# Side-chain replacements in a minibinder for a bacterial PD(D/E)XK protein

Our target was a bacterial protein containing a PD(D/E)XK endonuclease domain. The site combined the helix at the start of its chain with a loop carrying both hydrophobic and acidic side chains.

Target sequence: MLAEYLVAQALGVAGDSPREEWAACDLTAIDGTRVEVKSAAYIQSWHQDRPSRITFRVPKTRAWDKETNRQSEDARRQADVYVFALLAPIDQTILDPLDVSQWEFFVVPTMSLDNRRRSQHSITLPSLRELAGGSVGFSNLRGAVEEAGKIQRELAAKAMQPDSPSPSRQSPSRQPAESSI

Starting binder, 67 residues: MRRRDYTLAEARRIVRAEFERLRRKREAAGRSPSEGYLITPENIDAFVQFAIRRGYSLEEIRSFLYF

Backbone model:
Amino acid sequence: MLAEYLVAQALGVAGDSPREEWAACDLTAIDGTRVEVKSAAYIQSWHQDRPSRITFRVPKTRAWDKETNRQSEDARRQADVYVFALLAPIDQTILDPLDVSQWEFFVVPTMSLDNRRRSQHSITLPSLRELAGGSVGFSNLRGAVEEAGKIQRELAAKAMQPDSPSPSRQSPSRQPAESSI
Amino acid sequence: MRRRDYTLAEARRIVRAEFERLRRKREAAGRSPSEGYLITPENIDAFVQFAIRRGYSLEEIRSFLYF
Repeated sequence: MLAEYLVAQALGVAGDSPREEWAACDLTAIDGTRVEVKSAAYIQSWHQDRPSRITFRVPKTRAWDKETNRQSEDARRQADVYVFALLAPIDQTILDPLDVSQWEFFVVPTMSLDNRRRSQHSITLPSLRELAGGSVGFSNLRGAVEEAGKIQRELAAKAMQPDSPSPSRQSPSRQPAESSI
Repeated sequence: MRRRDYTLAEARRIVRAEFERLRRKREAAGRSPSEGYLITPENIDAFVQFAIRRGYSLEEIRSFLYF
């Protein structure tokens, strides 16, 4: 909850419409980018002796099909961009979840997760640092989401309609990003 | 599917109590509040309204600082 609120504030969408109960992702940015928020902390309780190991869950899901009132047959990642929020302190005496400077954010286009050959259900922090190329702070979070959203749209467009190999394709269609690997 | 069976006032009271508890713990430890807080006692209603609009349960709201 708190991590989702921090990201919503950074994107300027914290006052936006209620999340639909069938919604496929946590947030929608002003430019229409669909965002999924994952959170973790080294210190998760006041009585914890050791930092937790950081692993994020990133499963594919089946979307709800309103026309059939059933889940889709295909599992995919529904968001365009993932934001991974880490409450970074390992020292309980300085831990303050309300201080935005204590949070690190990792921002990746969804295709970066889809292109991983292993660990499709989870990602460790060392792997995430490598995949994202580092973290950003709260003040840079909106720009990082906008950039990852542009990258995701470019990758999705390239996968759907390469100009060189097949000019005879005459059926333009809007496809979800996952279906365009 | 989450059910919403609580009022804004109930949620506000819980979140305010947790903020004040955490605030007192920081002060007792000799820590200054840092700049960069988005949620303060003065703007707590924005956070509470966000939680209600997003469909969080009262139990989730009670535990928002403990993950």

At the outset, binder F47 and F50 lay against the target helix around Y5, while binder F19 and L22 met the loop at target L98. All structures and outcomes here were computed, so take them as informed guesses rather than measurements. Each trial was compared with the incumbent, the best design up to then.

## Trial 1: R31I and R54H

We begin with R31I in a binder loop and R54H in helix 2, which together ranked lower than the start. Binder R31 had hydrogen-bonded to the backbone of target I94, which an isoleucine side chain cannot do. H54 kept contact with target R19 but lacked arginine's salt bridge to target E4 and hydrogen bond to D26. Either replacement could have been costly, and neither was kept.

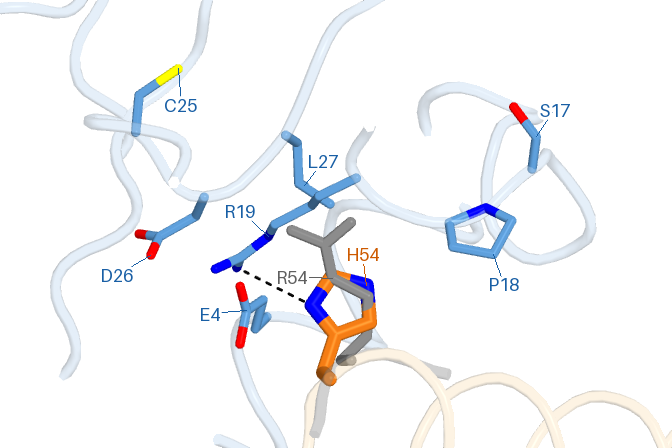
R54H near target E4, R19 and D26, with the old side chain gray, the new one orange and target residues blue. In every panel, a dashed line is a polar contact in that particular model; the discussion ignores those that don't recur across predictions.

## Trial 2: I39N

The loop replacement I39N came out ahead in the prediction and became the incumbent. Asparagine rested against target L98 just as isoleucine had. Elsewhere, binder N43 and A46 engaged target Y5 and binder R26 paired with target D99, while a backbone hydrogen bond to target V100 disappeared. Perhaps the small, neutral amide let the loop and neighboring helix settle differently.

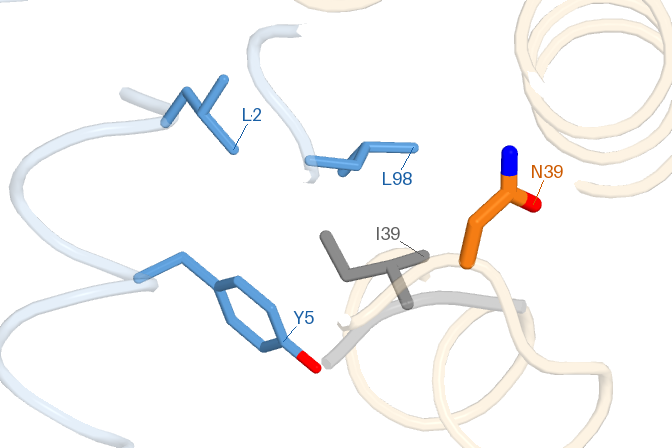
I39N beside target L2, Y5 and L98.

## Trial 3: Y37L and Y66E

Two loop replacements, Y37L and Y66E, scored about level with the incumbent, which stayed. Binder Y37 had touched target L98 and D99, and leucine retained only D99. Glutamate gave up the contact between binder Y66 and target W46. Neither ring seemed indispensable here, though binder F67 may have compensated by reaching target L95 and P97.

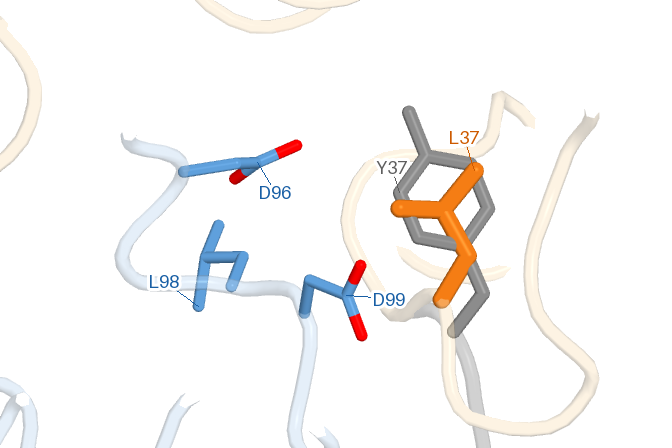
Y37L with target D96, L98 and D99.

## Trial 4: Y37F and F47L

With Y37F in the loop and F47L in helix 2, the design ranked far lower and was dropped. It could not be placed reliably on the target, so we have only the old contacts to consider. Binder Y37, beside target L98 and D99, lost its hydroxyl. Binder F47 had spanned target M1, L2 and Y5, a surface that the smaller leucine might cover poorly.

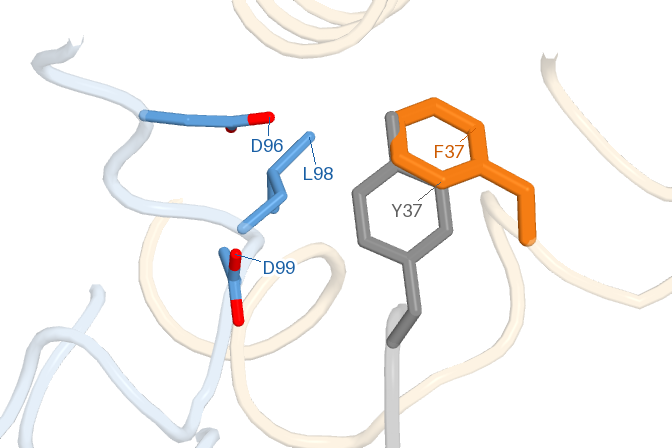
Y37F laid onto the earlier design's pose, near target D96, L98 and D99.

## Trial 5: Y56I and F67Q

The predicted effect of the loop replacements Y56I and F67Q was strongly negative, and the incumbent remained. Binder Y56 had leaned on target M1 and hydrogen-bonded to E4, a double role that isoleucine cannot fill. Binder F67 had only grazed target Q44. No dependable arrangement emerged for the variant, leaving the cause open.

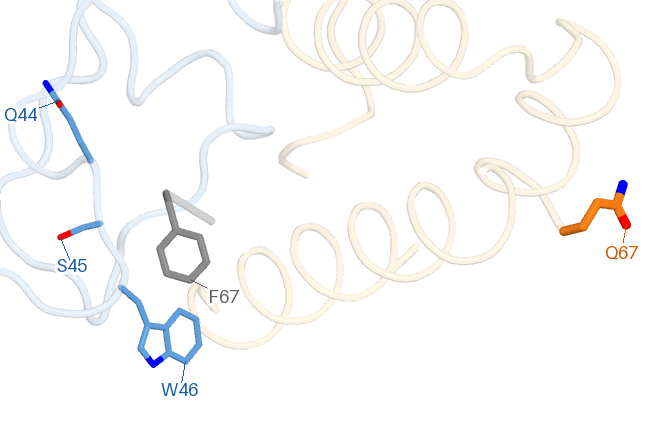
F67Q superimposed on the earlier design's pose, beside target Q44, S45 and W46.

## Trial 6: E60F and F67S

Next, E60F in helix 3 and F67S at the binder's tip scored far below the incumbent and were discarded. F60 settled against target M1, which glutamate had hardly reached. S67 brushed target W46, L95 and P97 instead of Q44, and binder A46 left target Y5. These modest shifts did not explain so large a fall.

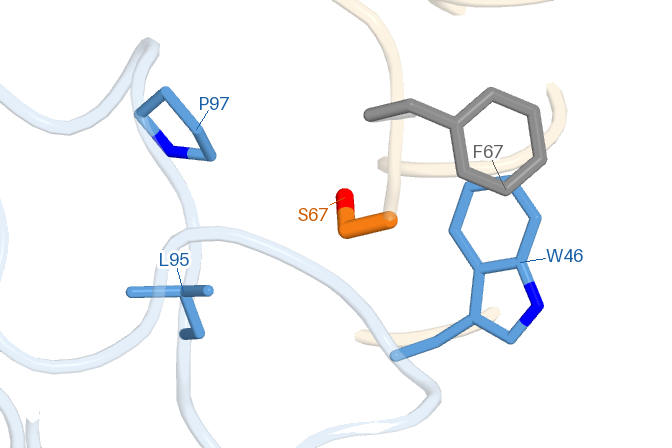
F67S near target W46, L95 and P97, with the old binder laid onto the new pose.

## Trial 7: Y37F and N39E

Combining Y37F with N39E left the design far behind in the prediction, so neither was adopted. Both original loop residues had touched target L98, and the variant had no trustworthy placement. A negative charge might be unwelcome near target D96 and D99. But Y37F had also been part of trial 4, so we cannot single out glutamate.

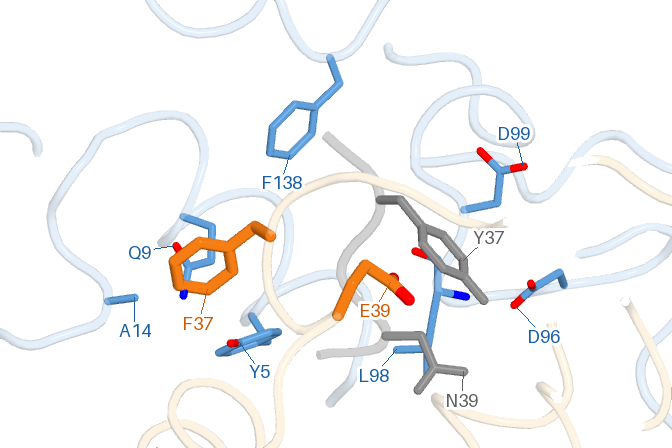
Y37F and N39E overlaid on the earlier design's pose, with target Y5, D96, L98 and D99.

## Trial 8: F64S and Y66R

F64S in helix 3, with Y66R in the following loop, ranked higher, and both were carried forward. Binder F64 had contacted target L2; serine touched target M1 instead, and binder L65 took over at L2. Binder A51 and R53 also gained contacts, with target M1 and G15 respectively. R66 found no stable partner where tyrosine had met target W46. Removing a bulky ring may have let the helices reseat, though neither replacement was tested alone.

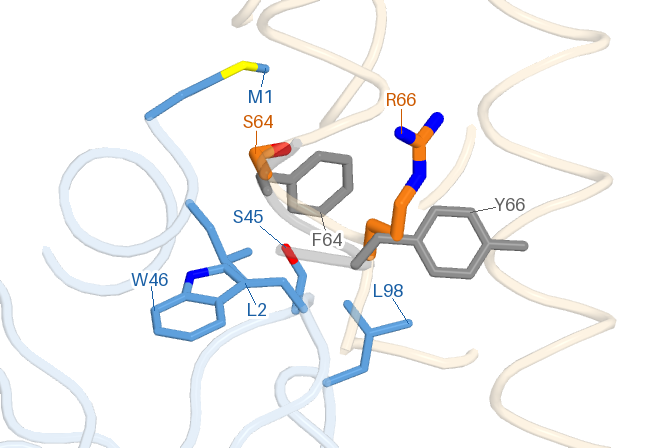
F64S and Y66R among target M1, L2, W46 and L98.

## Trial 9: K25I and N39F

K25I in helix 1 and N39F in the loop scored below the new incumbent and were set aside. Binder K25 had hydrogen-bonded to the backbone of target Q92 and L95, whereas isoleucine merely skimmed L95. F39 kept asparagine's contact with target L98, but salt bridges from binder R26 and R31 to target D99 vanished. The lost polar contacts offered a plausible explanation.

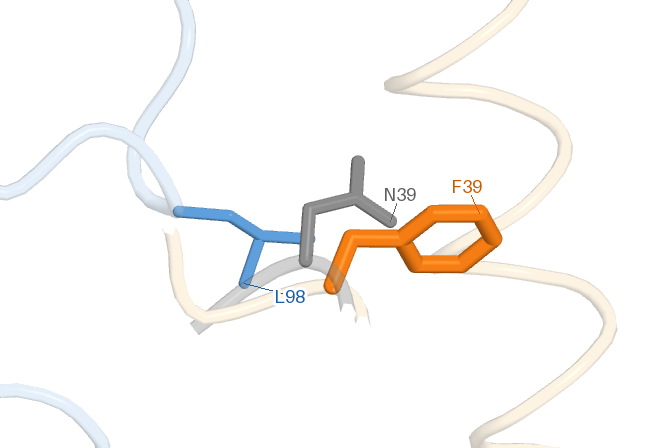
N39F next to target L98.

## Trial 10: L22P

On its own, L22P in helix 1 had a negative predicted effect and was not kept. Leucine had covered target P97 and L98; proline met D96 and L98, and the salt bridges to target D99 were again lost. Proline lacks the backbone hydrogen that a helix relies on, so it may have distorted this segment.

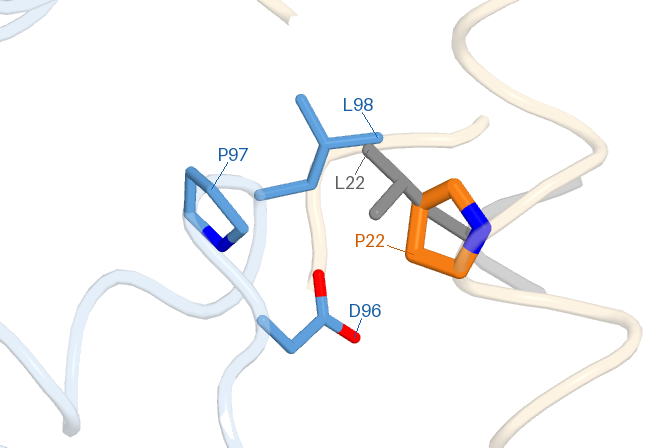
L22P facing target D96, P97 and L98.

## Trial 11: A46S and G55I

A46S in helix 2 and G55I in the next loop scored above the incumbent and took its place. Alanine had simply rested on target Y5. Serine preserved that contact and added hydrogen bonds to target Y5 and Q9, although binder R26 lost its salt bridges. Binder position 55 had no lasting target contact before or after. The small hydroxyl was thus the more visible explanation, but an effect of I55 on loop shape remained possible.

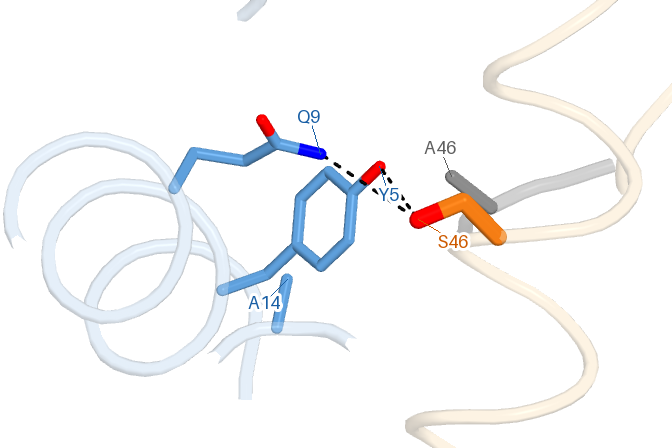
A46S with target Y5, Q9 and A14.

## Trial 12: K25R and L38I

K25R in helix 1 and L38I in the loop came out roughly even, leaving the incumbent in place. Arginine kept lysine's hydrogen bond to target L95 but not to Q92. Isoleucine preserved the backbone bond to target L98 and the packing against L98 and V100, but lost L6. Renewed salt bridges from binder R26 may have offset these losses.

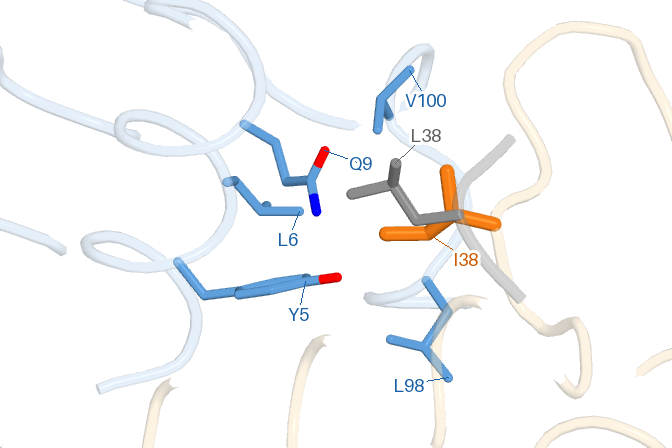
L38I amid target L6, L98 and V100.

## Trial 13: S64L and L65V

In helix 3, S64L with L65V came out behind in the prediction, and the incumbent held. Like serine, L64 touched target M1, but binder A51 and I61 no longer did. Binder L65 had bridged target L2 and L98, while valine held neither. Extra bulk at 64, shorter reach at 65, or both could have loosened the fit.

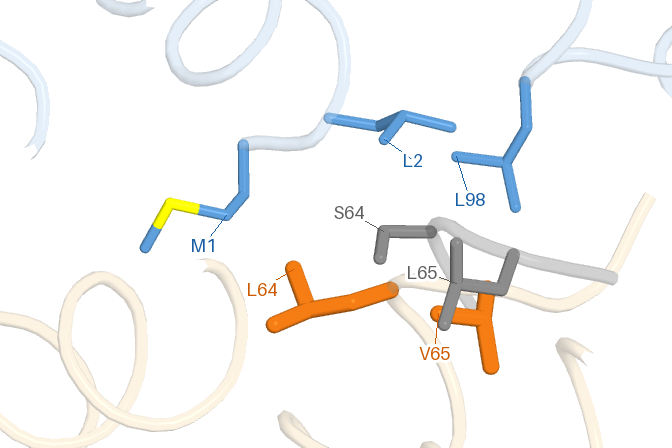
S64L and L65V beside target M1, L2 and L98.

## Trial 14: S34A and L65F

S34A in the loop and L65F in helix 3 ranked about the same as the incumbent and were not taken up. Alanine removed serine's hydrogen bond to target D99, while phenylalanine spanned target L2 and L98 as leucine had. Packing around target M1 thinned and binder R26 regained its salt bridges, so the changes may have balanced.

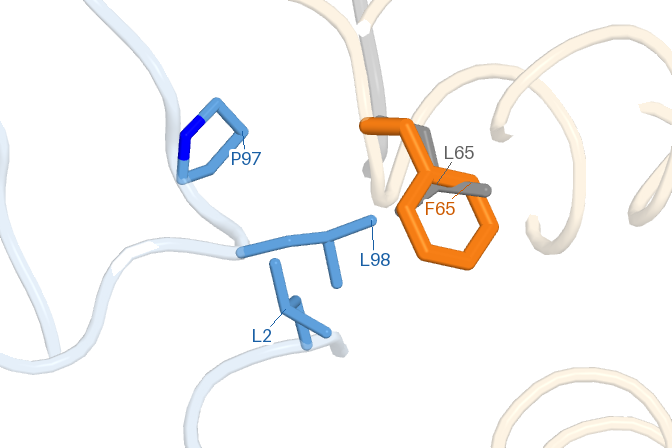
L65F near target L2, P97 and L98.

## Trial 15: N39D

The single loop replacement N39D ranked lower and was rejected. Aspartate made only glancing contact with target L98, where asparagine had packed, and binder L65 also lost L98. Because the two side chains are nearly the same size, charge was the likely culprit beside this hydrophobic target residue and its acidic neighbors.

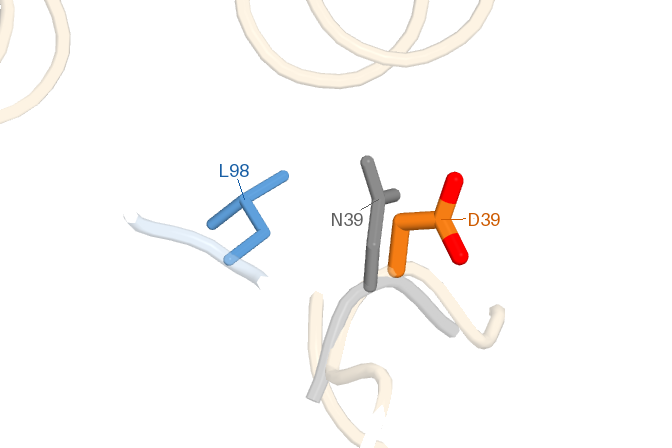
N39D alongside target L98.

## The design with I39N, A46S, G55I, F64S and Y66R

The incumbent from trial 11 was the best overall. It ranked far higher than the start, and its interface was predicted with confidence.

Final sequence: MRRRDYTLAEARRIVRAEFERLRRKREAAGRSPSEGYLNTPENIDSFVQFAIRRIYSLEEIRSSLRF

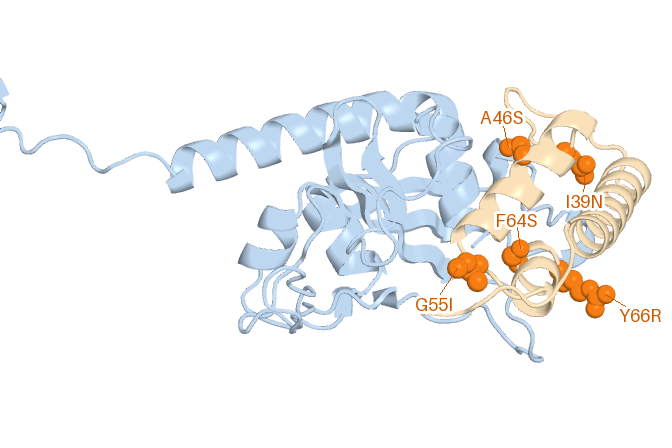
The whole final complex, with the target pale blue, the binder pale orange and side chains that differ from the start as orange spheres.

So what did this target want? The predictions favored hydrophobic cover over its first helix, supplied by binder F47, F50, Y56 and I61, and around target L98, supplied by binder F19, L22, Y37 and L38. Binder position 65 linked those patches when it held leucine or phenylalanine.

Around that core, they favored a neutral asparagine at binder position 39, the only gain traced to a single replacement. Paired replacements also supported a hydrogen-bonding serine at 46 and a small side chain at 64. Binder K25 and Y56 added hydrogen bonds to the target's loop backbone and E4 respectively, whereas the salt bridges of binder R26 did not consistently track the ranking.

The predictions argued most directly against aspartate at binder position 39 and proline at 22. Designs that lost binder R31 and R54, or combined leucine at 64 with valine at 65, also fell behind. The steepest falls came with Y37F or the loss of binder F67, always alongside another replacement (F47L, N39E, Y56I or E60F), so those were combinations to avoid, with the individual blame unresolved.